Nanobody variants against leucine-responsive regulatory protein

The nanobody covers two helical stretches and their neighbouring loops on leucine-responsive regulatory protein from Pseudomonadota. This surface combines a tyrosine and aliphatic side chains with charged residues and accessible backbone groups.

Target sequence: MKDSDGSLTLDRIDLKILSKLQKNGRITNQELADSVGLSASPCLSRVRRMEKAGVIIGYQTHIELAKLCRYVDVIAAITLNNHSLEDFELFESAIQSMRYVVNCTKVSGPIDYLAHFICPDISAYQLLSDELLKIGPKVSNLSSYIVLKSIKPYRGFAFEDLIEPCAKTSE

Starting nanobody: QLQLVESGGGLVQAGGSMRLSCAASGTLLILEMGWHRQAPGKQRELVAKIVARTINYDDSVKGRFTISRDNTKNTVYLQMNSLKVEDTAVYYCAAVSLRDQERTYWGQGTQVTVSS

The two are predicted to dock like this:
């Protein structure tokens, strides 16, 4: 079904572009265009359109921090005492302001949040975790797990397998 | 709600020493304190900072400058030895609070001039 209200509609070439960019964000526009069967100008136009529409939300460089400095890598499992909207918003605002929190996910089950800290030392982590506990009596538990090894770092999702239904519409 | 007051700048001959201090006042708990400098026509650049027990120096000052912190007074110091003409700049104290870590608080700056 075509969206007639002006929403972005992606075709099979757009999806191929996205798949290539997920694998290699440093691919040149010329290489990208060649790989999807376009000349450079229409390829760039499609990329810019997807950026403007928020489908491409950014580009990241993956850095091996252990080669550059010493740091502490901690996952905190956090449970709030009360599950009111106000308590969630207060906690989430505090997390958003913490530079050394690199990821935080609200989850279902007995734990409310999983927060990932990359800190310069354990004392910095202790200051930040203590600050989270001071968001009133609302944190009932904070469990800290020192990350010993990254087994499979995020390198993209199985894009083509997840998008398969959209790829079927071109016939 | 965090105020930073620098002191200790001035004129010094190359090869000399100078000590800067910065006192923080206000209600906010502090995660990070440090020093930046800005030479005329250049961008403000990090000189040294301390986060909890971790200290970082710009390569151009390693071995010559020492940062230290007195937590009881919320004061940070920069001991500058073996000064070079290239160290001439306005030196700014910087702090980051525990509560809002995306915001940097700045002092008004103190001039350091190194003459040959």
């Amino acid at each position: 079904m075509k969206d007639s209200d002006g929403s972005l509609t992606l075709d099979r070439i757009d999806l191929k572009i996205l798949s290539k960019l997920q694998k290699n964000g440093r691919i040149t526009n010329q290489e990208l265009a060649d790989s999807v069967g376009l000349s450079a100008s229409p390829c760039l136009s499609r990329v810019r359109r997807m950026e403007k529409a928020g489908v491409i939300i950014g580009y990241q460089t993956h850095i091996e921090l252990a080669k550059l400095c010493r740091y502490v890598d901690v996952i905190a499992a956090i449970t709030l005492n009360n599950h009111s909207l106000e308590d969630f918003e207060l906690f989430e605002s505090a997390i958003q302001s913490m530079r050394y929190v690199v990821n935080c996910t609200k989850v279902s089950g007995p734990i409310d949040y999983l927060a990932h800290f990359i800190c310069p030392d354990i004392s910095a982590y202790q200051l930040l975790s203590d600050e989270l506990l001071k968001i009133g009596p609302k944190v009932s538990n904070l469990s800290s797990y020192i990350v010993l090894k990254s087994i499979k770092p995020y390198r993209g999702f199985a894009f083509e397998d997840l998008i398969e239904p959209c790829a079927k519409t071109s016939e | 709600q965090l105020q930073l007051v620098e002191s200790g700048g001035g004129l010094v001959q190359a090869g000399g020493s100078m000590r800067l201090s910065c006192a923080a006042s206000g209600t906010l708990l502090i995660l990070e304190m440090g020093w930046h400098r800005q030479a005329p026509g250049k961008q403000r650049e990090l000189v040294a900072k301390i986060v909890a027990r971790t200290i970082n120096y710009d390569d151009s000052v390693k071995g010559r400058f020492t940062i230290s912190r007195d937590n009881t007074k919320n004061t940070v110091y920069l001991q500058m030895n073996s000064l070079k003409v290239e160290d001439t700049a306005v030196y700014y104290c910087a702090a980051v609070s525990l509560r809002d870590q995306e915001r940097t608080y700045w002092g008004q700056g103190t001039q350091v001039t190194v003459s040959s």

Numbering is sequential along each chain and follows no antibody scheme. On the target, one helical stretch carries Ala94 and Ser97, and the other Ser123, Ala124, Leu127, Leu128 and Glu131. The loops supply Met98, Arg99, Tyr100, Pro120 and Asp121. Each step makes one mutation in the template, the best design so far, and is compared with it. All structures and effects here are computed predictions, untested by experiment.

Step 1. Binder Leu29, in CDR1, only grazes target Lys134. What does L29K do?

Prediction: The mutation is expected to help, and it enters the template. Lys29 lies near the like charge of target Lys134, so the contacts do not explain the gain.

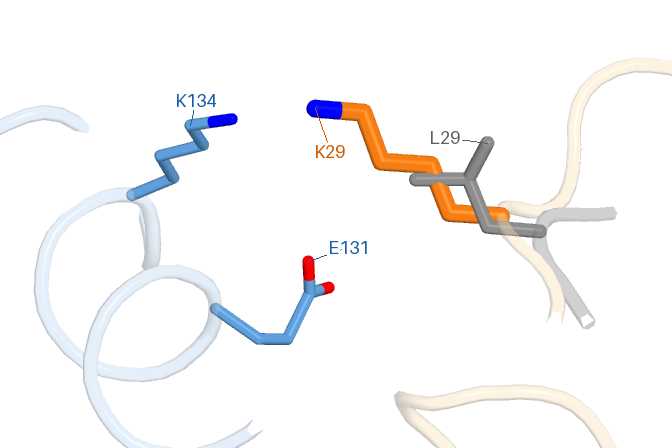
L29K with target Glu131 and Lys134, showing the old side chain in gray, the new one in orange and target residues in blue. In every panel, a dashed line is a polar contact in that particular model; the text goes by what most predictions agree on, which may be fewer bonds.

Step 2. In CDR2, binder Arg53 hydrogen-bonds to target Asp121 through its backbone, and both rests against and hydrogen-bonds to Ser123. How does R53L fare?

Prediction: The effect is about neutral, and the template keeps Arg53. Leucine retains the backbone bond and the packing, which suggests that the lost hydrogen bond to Ser123 matters little.

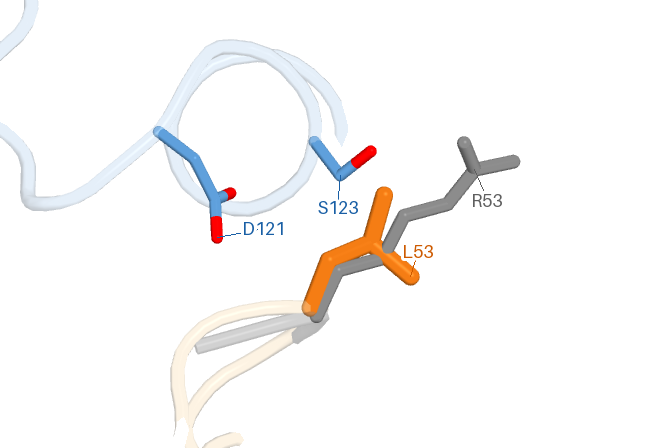
R53L beside target Asp121 and Ser123.

Step 3. Binder Val51, in CDR2, sits against target Tyr100 and Pro120. What follows from V51Y?

Prediction: This is a far poorer predicted binder, so Val51 stays. The variant cannot be placed reliably on the target, perhaps because an aromatic ring is too large for the space beside these loop residues.

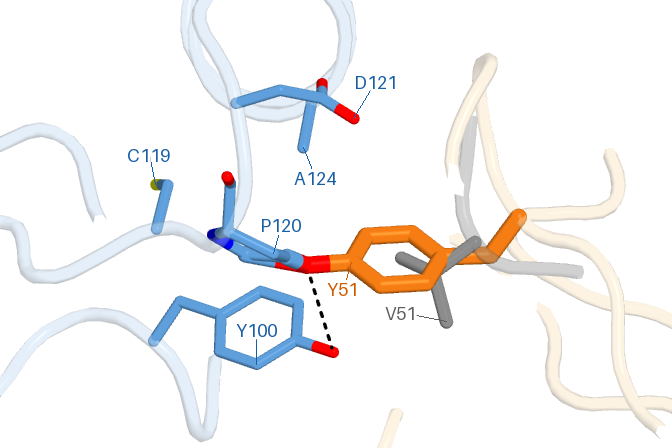
V51Y with target Tyr100, Pro120 and their neighbours.

Step 4. Binder Ala52, also in CDR2, lies against target Ser123 and Ala124. What is the effect of A52L?

Prediction: The variant is inferior by the score and is set aside. Leu52 touches target Tyr100 and Ala124, but binder Val51 loses both its packing partners and binder Arg53 loses its backbone bond to Asp121. The longer side chain probably displaces the loop.

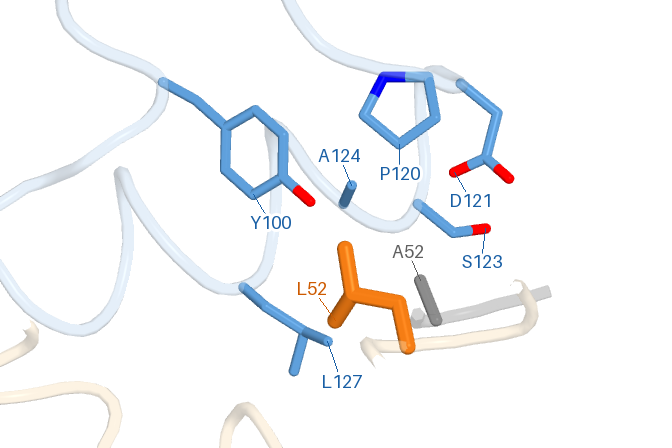
A52L among target Tyr100, Pro120, Asp121, Ser123 and Ala124.

Step 5. What if A52N puts a polar amide where the binder's alanine meets target Ser123 and Ala124?

Prediction: The predicted effect is strongly negative, and alanine remains. No dependable binding geometry emerges. The amide may lack both room and hydrogen-bond partners so close to the helix.

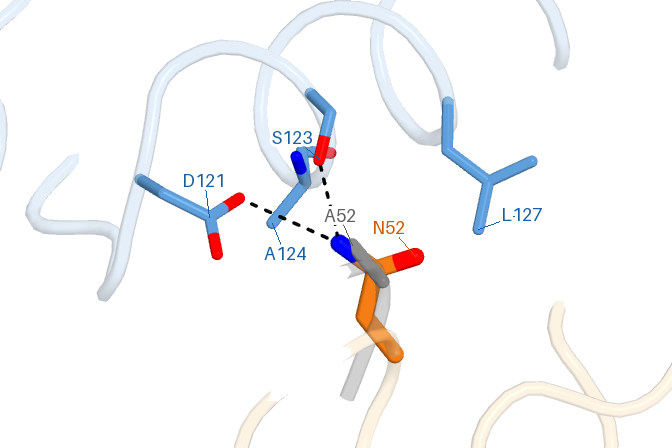
A52N near target Asp121, Ser123, Ala124 and Leu127.

Step 6. Binder Glu32, in CDR1, forms a salt bridge with target Arg99. What happens when E32K reverses its charge?

Prediction: The mutation is expected to hurt and is not kept. Lys32 finds no stable partner. Binder Glu102 now leans on target Arg99, but hydrogen bonds are lost from binder Arg53 to target Ser123 and from the binder Gln101 backbone to target Arg99. Giving up the charge pair is the likely cause.

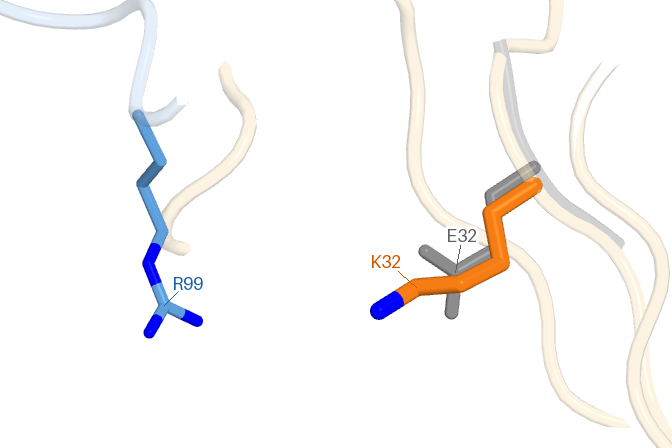
E32K and target Arg99.

Step 7. Binder Glu102, in CDR3, has only glancing contact with target Ser97 and Arg99. How does E102I compare?

Prediction: The two are about level, and the template is unchanged. Ile102 just brushes target Gln96 and Ser97, while binder Arg99 loses its backbone bond to Ser97. Position 102 appears peripheral.

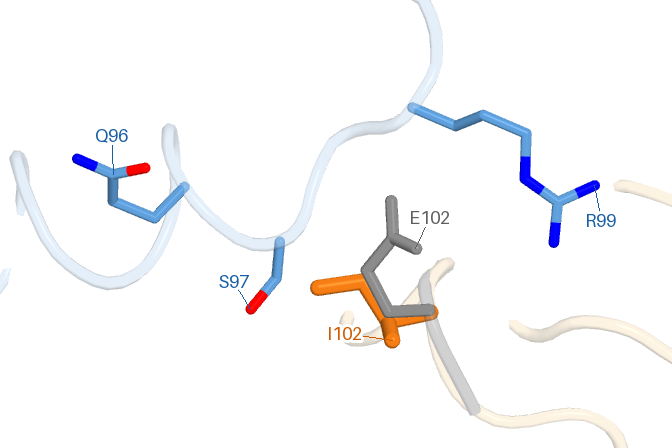
E102I alongside target Gln96, Ser97 and Arg99.

Step 8. Binder Leu98, in CDR3, rests on target Leu127 and Glu131. What comes of L98F?

Prediction: The variant is far inferior by the score and is dropped. Its position on the target is uncertain. A broad, rigid ring may be unable to settle against the helix as leucine does.

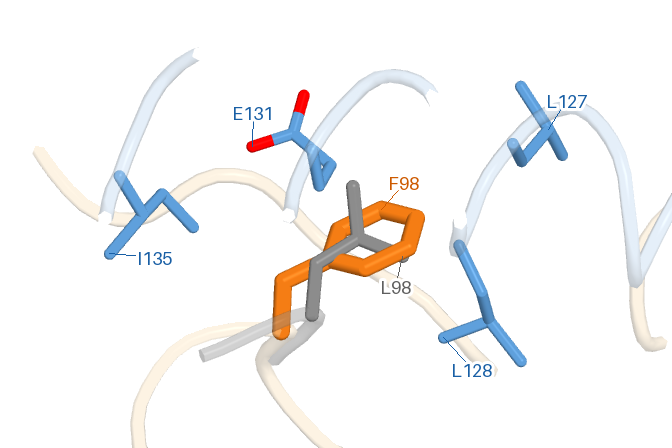
L98F with target Leu127, Leu128, Glu131 and Ile135.

Step 9. Binder Leu31, in CDR1, contacts the ring of target Tyr100. What does removing its side chain with L31G do?

Prediction: This is expected to hurt greatly, so the template stands. No trustworthy complex is obtained. Glycine presumably removes hydrophobic packing and may also loosen the loop.

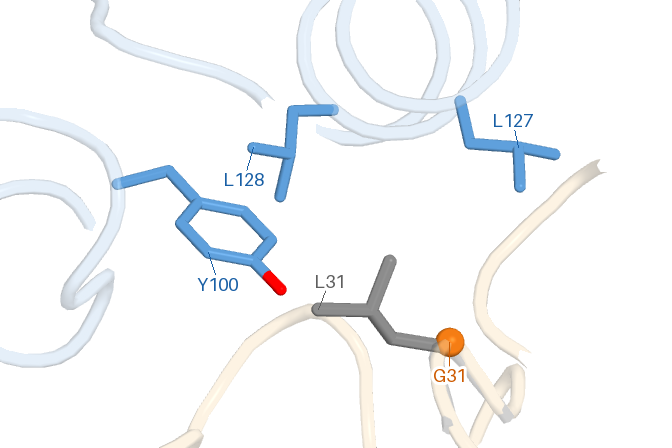
L31G near target Tyr100, Leu127 and Leu128.

Step 10. Binder Gln101, in CDR3, pairs backbone to backbone with target Ser97, lies against target Met98 and Arg99, and hydrogen-bonds with that arginine, including its backbone. How does Q101W fare?

Prediction: The result is a much poorer predicted binder, and Gln101 is retained. The modelling finds no convincing arrangement. Tryptophan probably cannot reproduce the amide's hydrogen bonding, and its bulk may keep the backbones apart.

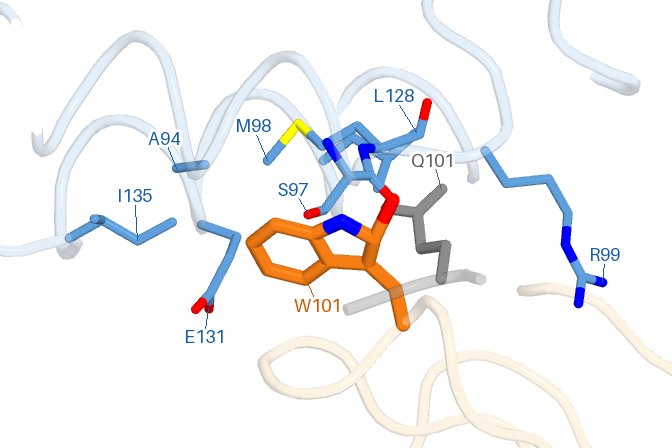
Q101W with target Ser97, Met98, Arg99 and surrounding residues.

Step 11. A52V places a small branched side chain where binder Ala52 touches target Ser123 and Ala124. What is the result?

Prediction: The predicted effect is strongly negative, and Ala52 stays. There is no reliable placement to inspect. All three larger replacements do worse than alanine, suggesting tight space, although size alone cannot explain why leucine costs least.

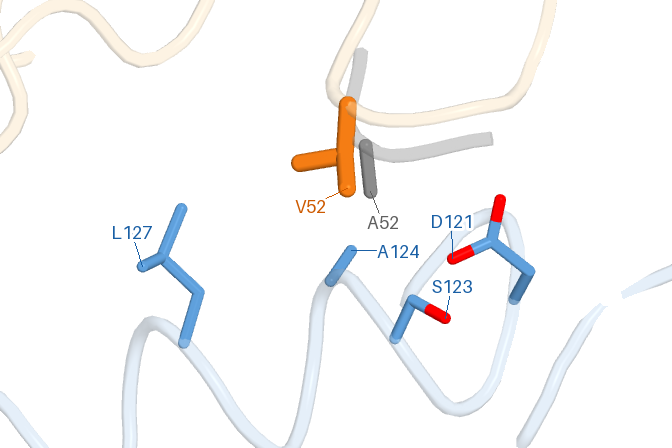
A52V beside target Asp121, Ser123, Ala124 and Leu127.

Step 12. Binder Arg53 hydrogen-bonds to target Asp121 and Ser123 and lies against the latter. What does R53Y change?

Prediction: The score hardly moves, and arginine remains in the template. Like leucine, tyrosine keeps the backbone bond to Asp121 and the packing against Ser123. This position seems to act largely through its main chain.

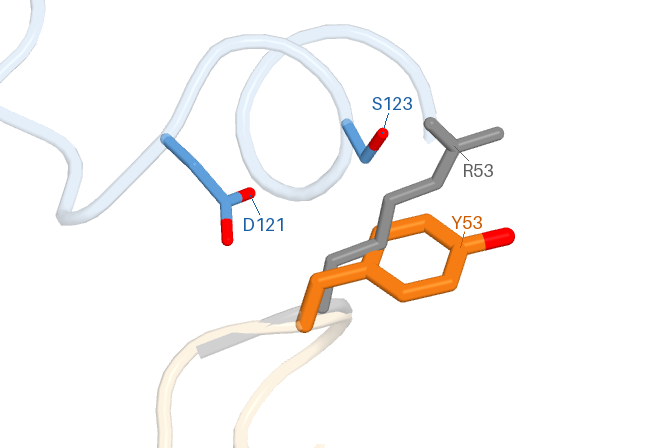
R53Y with target Asp121 and Ser123.

Step 13. Binder Lys29 sits near the positive charge of target Lys134. What happens with K29S?

Prediction: The effect is roughly neutral, so Lys29 stays. Ser29 makes no lasting target contact. Since serine does about as well as lysine, the gain in step 1 may come from replacing an exposed hydrophobic leucine with a polar residue.

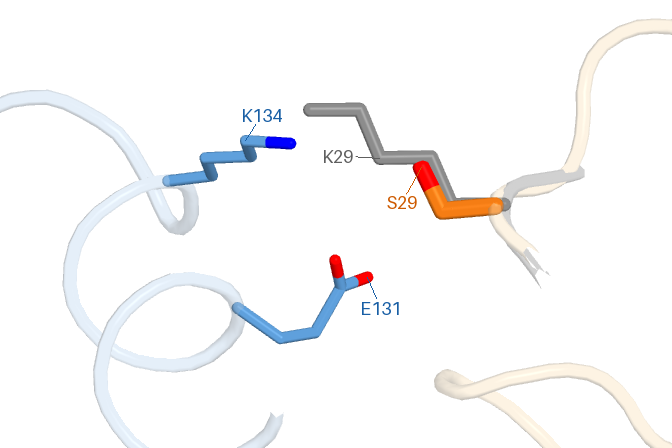
K29S near target Glu131 and Lys134.

Step 14. Binder Leu31 leans on target Tyr100. How does its isomer perform in L31I?

Prediction: The variant is a better predicted binder and becomes the template. Ile31 keeps Tyr100 and also reaches target Ala124 and Leu128. Binder Leu98 gains contact with Leu128, and binder Asp100 and Glu102 with target Ser97, although binder Arg99 loses its backbone bond to that serine. Branching nearer the backbone seems to fit this hydrophobic patch more closely.

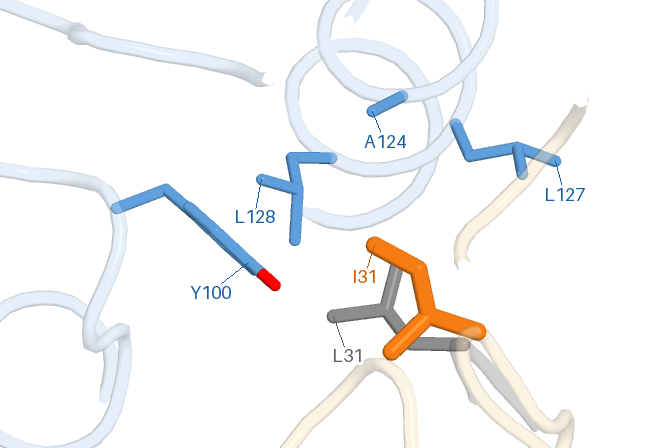
L31I among target Tyr100, Ala124, Leu127 and Leu128.

Step 15. Binder Leu98 now touches target Leu127, Leu128 and Glu131. What does shortening it with L98V do?

Prediction: The predicted effect is positive, and the mutation is carried forward. Val98 keeps the same partners, while binder Arg99 gains contact with target Ala94 and loses its salt bridge to Glu131. Given the phenylalanine result, a compact side chain may let CDR3 sit more comfortably against the helix.

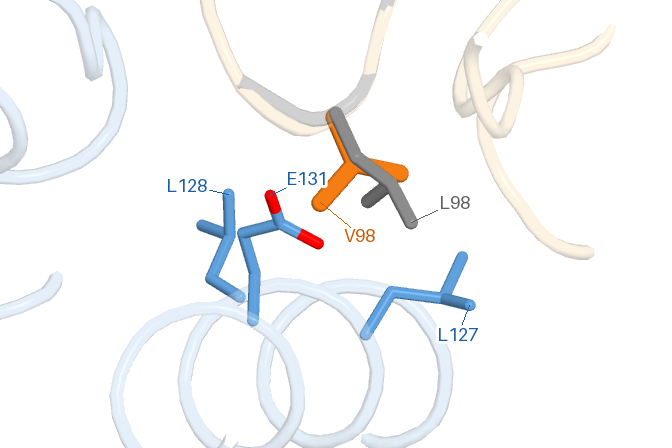
L98V with target Leu127, Leu128 and Glu131.

The best design overall is L29K/L31I/L98V. It is far superior to the start by the score, and its interface is predicted with confidence.

Final sequence: QLQLVESGGGLVQAGGSMRLSCAASGTLKIIEMGWHRQAPGKQRELVAKIVARTINYDDSVKGRFTISRDNTKNTVYLQMNSLKVEDTAVYYCAAVSVRDQERTYWGQGTQVTVSS

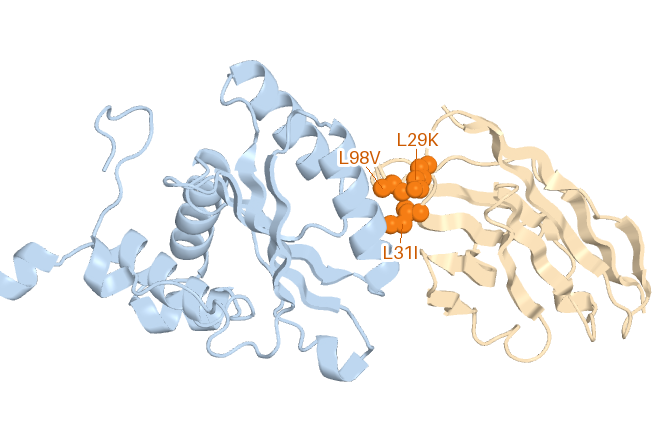
The final complex, with the target in pale blue, the binder in pale orange and the L29K/L31I/L98V side chains as orange spheres.

Against this target, the predictions favor compact aliphatic side chains in the binder's hydrophobic contacts: Ile31 on target Tyr100, Ala124, Leu127 and Leu128; Val98 on Leu127, Leu128 and Glu131; Val51 on Tyr100 and Pro120; and the small Ala52 against Ser123 and Ala124. Hydrogen bonds flank these contacts, from binder Gln101 to target Ser97 and Arg99, and from binder Thr54 and the backbone at 53 to target Asp121. Glutamate is preferred to lysine at binder position 32, although its salt bridge is not among the final contacts.

Binder position 29 does better with a polar residue than with leucine, while 53 and 102 tolerate the replacements tried. The predictions argue against aromatic bulk at 51, 98 or 101, against enlarging Ala52, and against removing the side chain at 31.